Researcher: The target is a MYND-type domain-containing protein from Agaricomycetes: MSKPNECPHQTGPDPSVKDGDIVCSCQIPPAPLADRRHPESDPSRRGQKNYAQCQFCFKSKLDGVTLKKCSSCHLDEYCSRECQKNAWPRHKALCKRNTTAQQIGKGIPFSEGMWPFFRKHRPTIANCALAALDLVADRTRYLRFVLVIELYPRPESRRVETSFYVADAKVIPVEELDVEAQGMIKPTLFENEEACSMGTALVLLRGNFAHGDTVSSMTGIAFNIYSLLGLVQRPGPPWKEVLKRMLNEGIVL

The starting design is a 90-residue minibinder: MDIALIVLKEMLSDEEKNILRSLGKSKKNFKMFLEYVFKKYLKPIGYDKKSKKERKQFVDKVYNKYHDKLQELVKENPDKPMKEILEMLN

How does it sit?

Modeller: All structures and binding effects here are computed predictions, not experimental measurements. The binder uses its second and third helices. On helix 2, I19 nestles among target V136, I225, L228 and L229, while E15 meets target V136 and V232. N18 rests on target A137, S22 hydrogen-bonds to the backbone of target R139, and L23 touches target M198 and I225.

On helix 3, K28, N29 and M32 gather around target C196, with N29 hydrogen-bonding to its backbone. N29, M32 and F33 all touch target I225, M32 also reaches target Y226, and Y36 lies against target L229 and Q233. This design is our first reference.

Researcher: Which way does affinity move with I19W?

Modeller: Sharply downward, in the prediction. I19 fits among aliphatic target side chains, whereas the mutant has no reliable placement. Tryptophan is probably too bulky for that space.

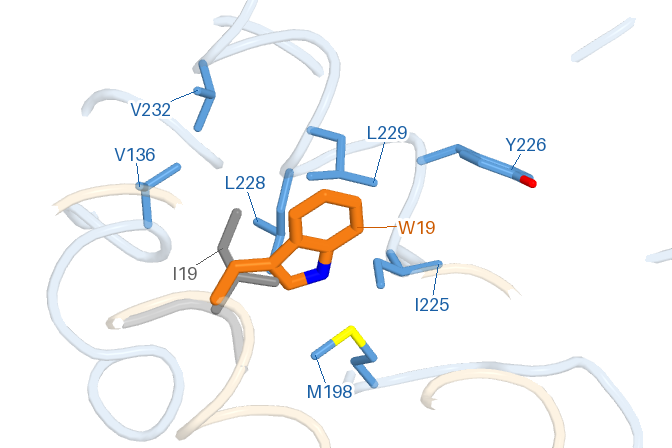
I19W laid onto the earlier pose, with the old side chain gray, the new one orange, and target residues including V136, I225, L228 and L229 blue. Here and below, any dashes link polar atoms that lie close in one sampled model; the description keeps to bonds found in a majority of the models.

Researcher: Weaker or stronger: the binder with I6K+L23I+M82L?

Modeller: Stronger, as modelled. Binder positions 6 and 82 make no lasting target contact before or after. I23 keeps target I225 but gives up M198. Binder N29 now touches that methionine and hydrogen-bonds to the backbone of target I225, while F33 gains target L229. Helix 3 may settle better, though no single edit can take the credit. This mutant becomes the reference.

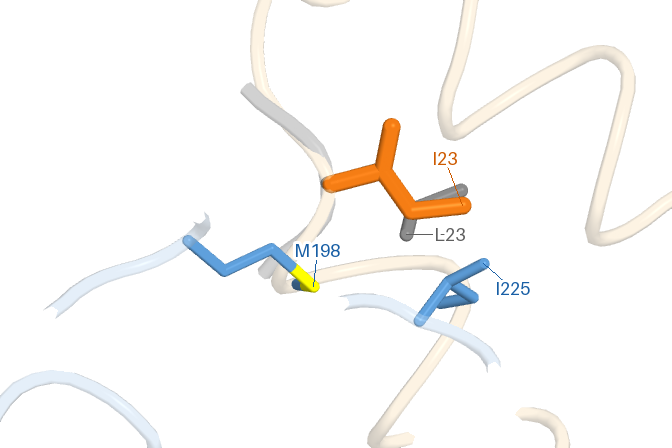
L23I beside target M198 and I225.

Researcher: Does I19Y+S22W+K28I cost us any binding?

Modeller: Yes, a great deal of predicted binding is lost. No dependable pose emerges once I19's hydrophobic contacts, S22's site at target R139 and K28's at target C196 are all altered. Another aromatic at position 19 suggests crowding again, but the other edits may contribute.

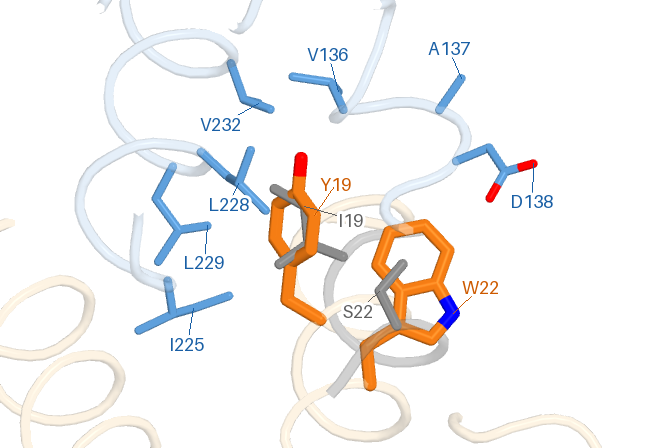
I19Y and S22W near target V136, A137, I225 and L229.

Researcher: How does N18M+S22D+N29L compare with the reference?

Modeller: It probably underperforms. M18 sits against target A137, which N18 only grazes in the reference. D22 trades the backbone hydrogen bond to target R139 for a salt bridge. L29 retains target C196, M198 and I225, but its side chain cannot hydrogen-bond. The new contacts apparently fail to compensate, though the responsible edit is unclear.

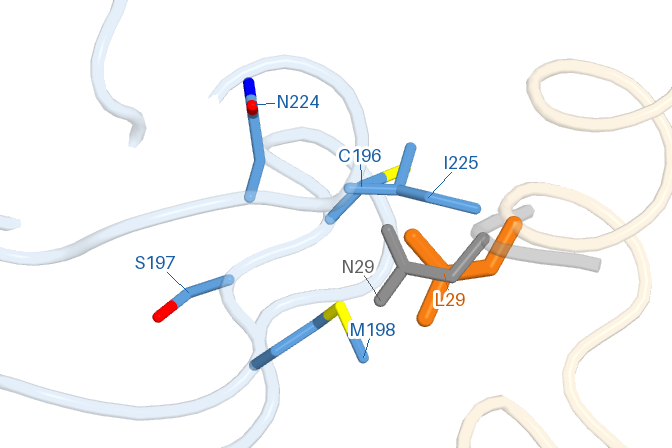
N29L beside target C196, M198 and I225.

Researcher: Where does affinity go with E15G?

Modeller: It is predicted to stay about level. Glycine only brushes target V136 and V232, where glutamate rests, and binder N29 loses its hydrogen bond to target I225. The glutamate side chain seems dispensable, but the reference keeps it.

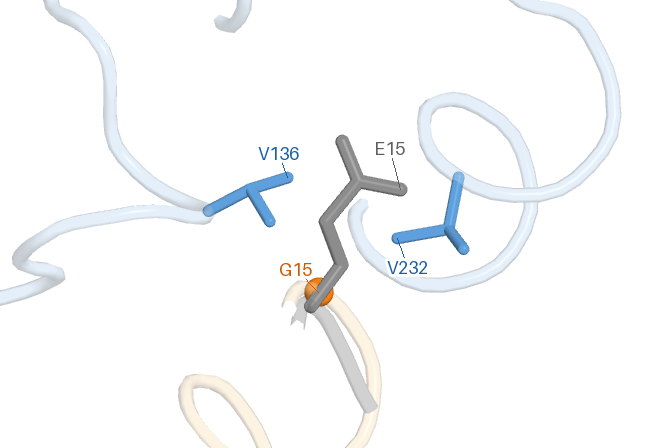
E15G near target V136 and V232.

Researcher: Is the binder weaker or stronger with S22E+K28E+N29Y?

Modeller: Much weaker, by prediction. The original residues engage target R139, C196, M198 and I225, while the mutant cannot be placed with confidence. Tyrosine may crowd the site, or E28 may be repelled by target E193 and E194. These effects cannot be separated here.

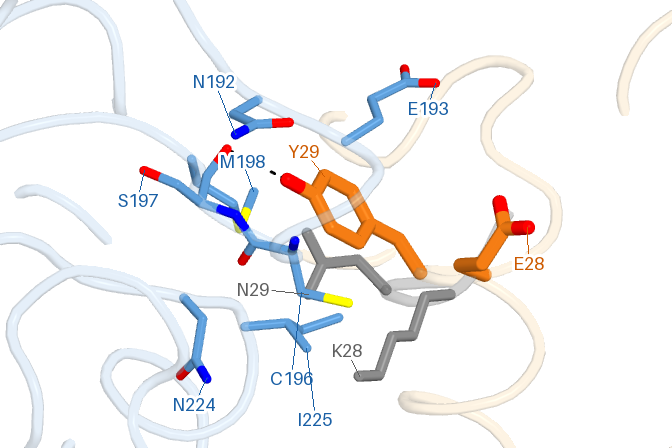
N29Y and K28E near target E193, C196, M198 and I225.

Researcher: Does E16D cost anything in binding?

Modeller: Yes, the computed loss is large. Both residues merely skim target V232, yet binder N29 loses contact with target C196 and M198 and its hydrogen bond to target I225. Aspartate is less favorable in helices and might disturb helix 2, but the local contacts do not explain so large a drop.

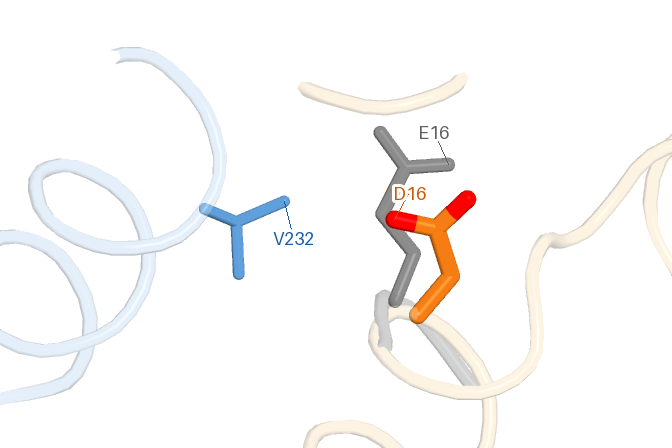
E16D beside target V232.

Researcher: Evaluate E15F against the reference.

Modeller: It probably falls far short. F15 touches the same target V136 and V232 as E15, so the contacts offer no explanation. Since glycine is tolerated, this position may accept losing a side chain more readily than gaining a rigid ring.

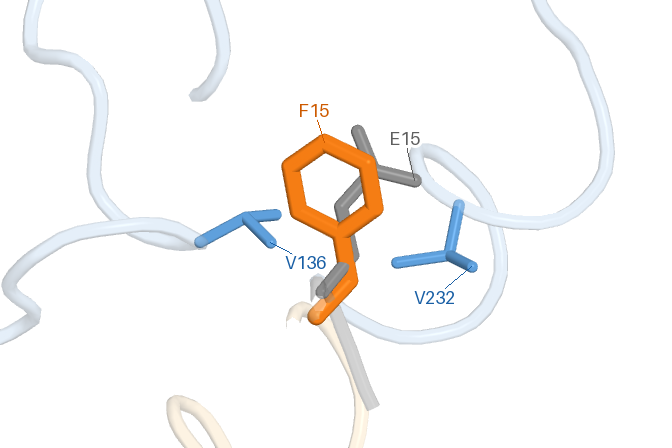
E15F beside target V136 and V232.

Researcher: In which direction does E16Y+I23P+F33L move affinity?

Modeller: Steeply downward, as computed. In the reference, E16 grazes target V232, I23 meets target I225, and F33 covers target I225 and L229. The mutant finds no convincing pose. Proline could distort helix 2, although the other edits may also hurt.

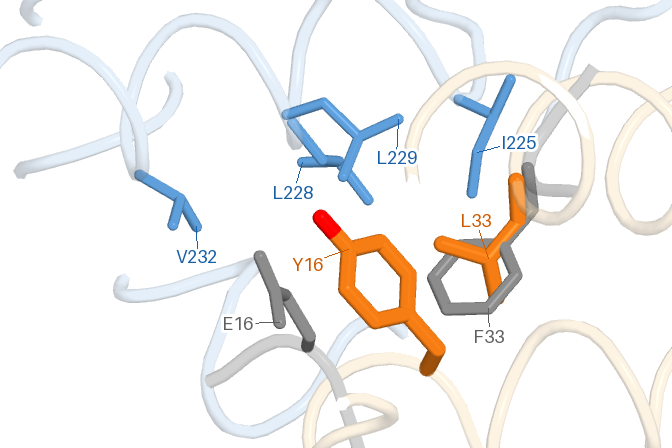
F33L and E16Y laid onto the earlier pose, with target I225, L228, L229 and V232.

Researcher: Weaker or stronger with K28R+N29L+M32F?

Modeller: Far weaker in the model. R28 adds contacts with target E193 and E194, including a backbone hydrogen bond to the latter. Binder S26 and Y36 gain hydrogen bonds to target E193 and Q233, respectively. However, L29 loses asparagine's hydrogen bonds, both L29 and F32 lose target I225, and F33 loses target L229. Polar gains at the rim seem a poor exchange for central hydrophobic packing.

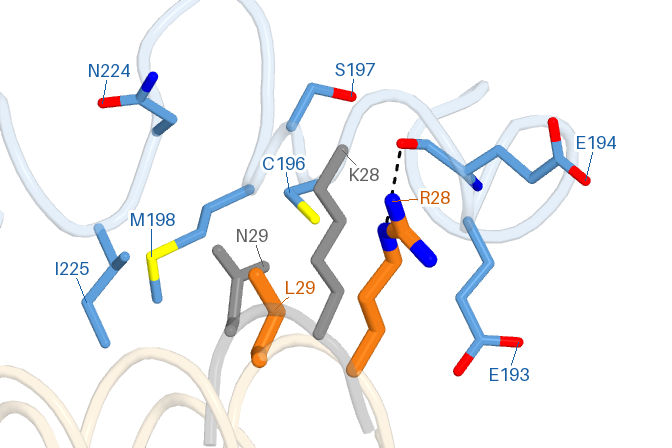
N29L and K28R near target E193, E194, C196 and I225.

Researcher: Is there a binding cost to F33L alone?

Modeller: Yes, binding is expected to fall. Leucine still reaches target I225 and L229, but binder N29 loses its hydrogen bond to target I225. The larger phenylalanine may fill this space better and steady helix 3.

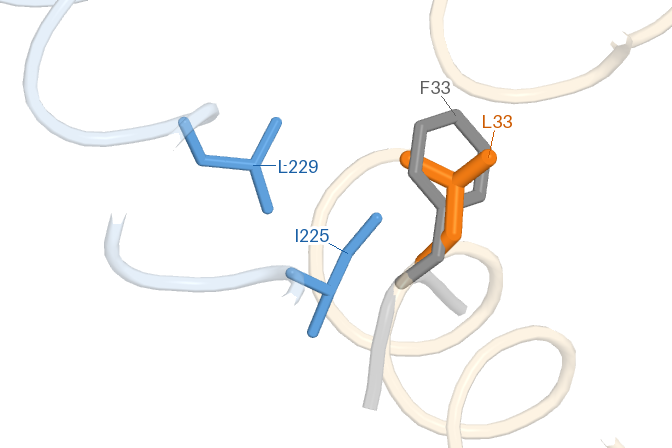
F33L beside target I225 and L229.

Researcher: How does N29T measure up to the reference?

Modeller: It probably outperforms it. T29 keeps target M198 and I225, while giving up target C196 and both backbone hydrogen bonds. Those bonds therefore look optional. A compact, branched side chain may simply fit better, which would also agree with the poorer mutants containing leucine or tyrosine here. N29T joins the reference.

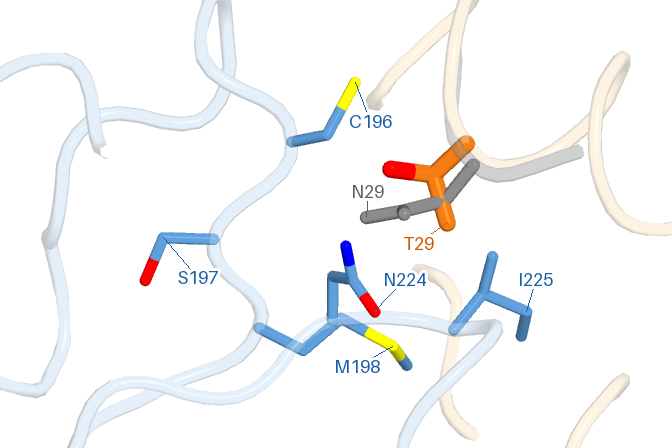
N29T near target C196, M198 and I225.

Researcher: Which way does I19W+S22Q+F33L take affinity?

Modeller: Far downward, according to the prediction. The original residues meet target R139 and the patch around I225, but no trustworthy arrangement replaces those contacts. I19W and F33L each do harm alone in earlier references, so S22Q's share is unknown.

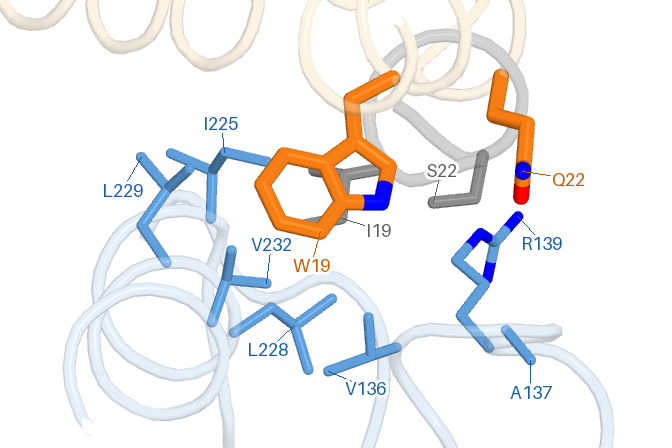
I19W and S22Q near target V136, R139, I225 and L229.

Researcher: Does H67F make the binder weaker or stronger?

Modeller: Neither, as modelled. This position on binder helix 4 has no persistent target contact with either side chain, which probably explains the indifference. The reference retains H67.

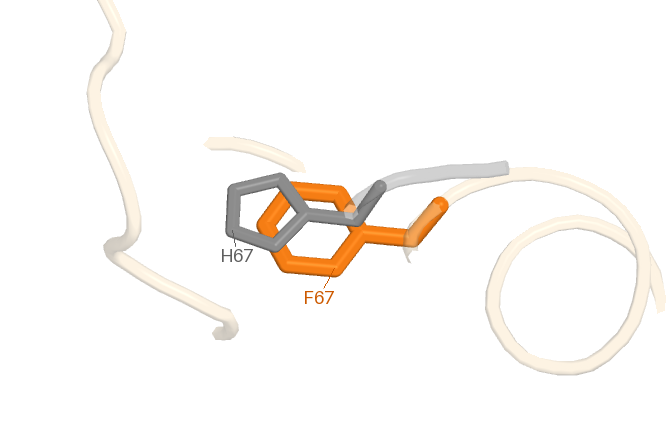
H67F, with no target residue close enough to be drawn.

Researcher: Do we give up any binding with E15F+N18S+S26Y?

Modeller: Yes, predicted binding drops heavily. In the reference, E15 leans on target V136 and V232, N18 skims target V136 and A137, and the loop residue S26 just reaches target E193. The mutant's placement is uncertain. E15F, harmful alone, could be enough to explain this.

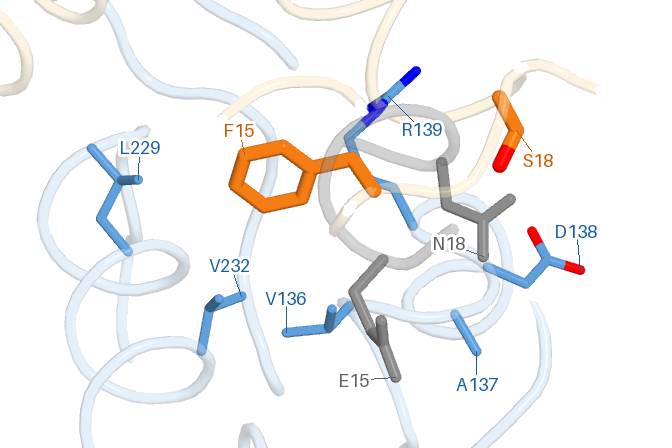
E15F and N18S near target V136, A137 and V232.

Researcher: Assess S26N against the reference.

Modeller: It probably matches it. Asparagine turns a glancing contact with target E193 into a hydrogen bond to its backbone. Competition from water may leave such a loop bond with little net value. The edit is not carried forward.

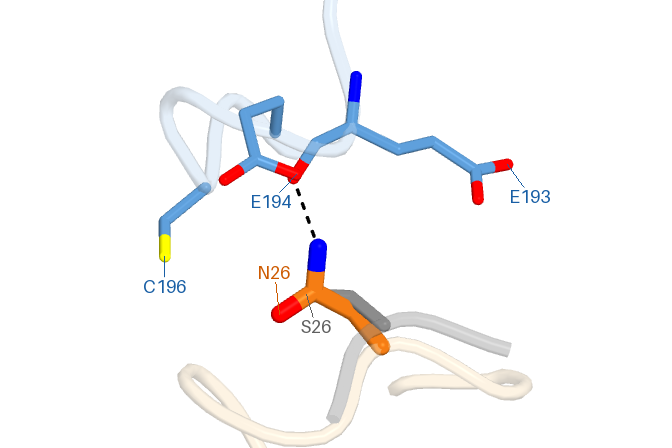
S26N near target E193, E194 and C196.

Researcher: Which design is best overall?

Modeller: The one carrying I6K+L23I+N29T+M82L, predicted to be far better than the start and to have a confidently modelled interface: MDIALKVLKEMLSDEEKNILRSIGKSKKTFKMFLEYVFKKYLKPIGYDKKSKKERKQFVDKVYNKYHDKLQELVKENPDKPLKEILEMLN

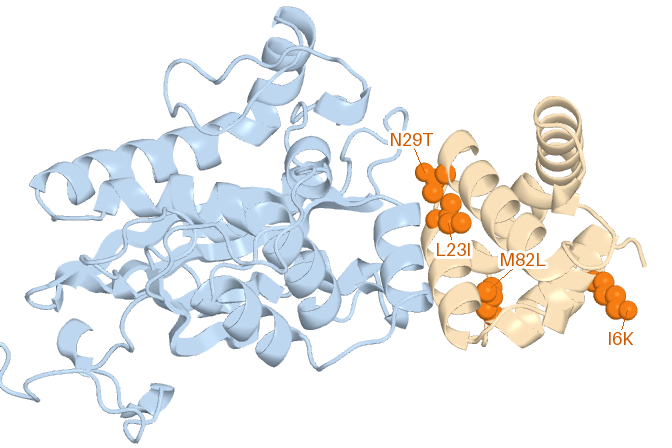
The final complex, with the target pale blue, the binder pale orange and side chains that differ from the start as orange spheres.

Researcher: What does this target want from a binder?

Modeller: The predictions favor closely fitted hydrophobic packing around target I225 and L229. On the binder, that means aliphatic I19 and I23, compact T29 and aromatic F33, supported by flexible M32 and the ring of Y36. At the rim, the best design keeps small, polar S22 at target R139 and long K28 at target C196. The evidence for I19, T29 and F33 is the most direct, because single edits test them.

The predictions argue against large aromatics at binder position 19, phenylalanine at 15, aspartate at 16 and leucine at 33. Combined edits also cast doubt on leucine or tyrosine at 29 and proline within helix 2. Extra polar contacts at the edge bring no evident gain, so preserving the central fit comes first.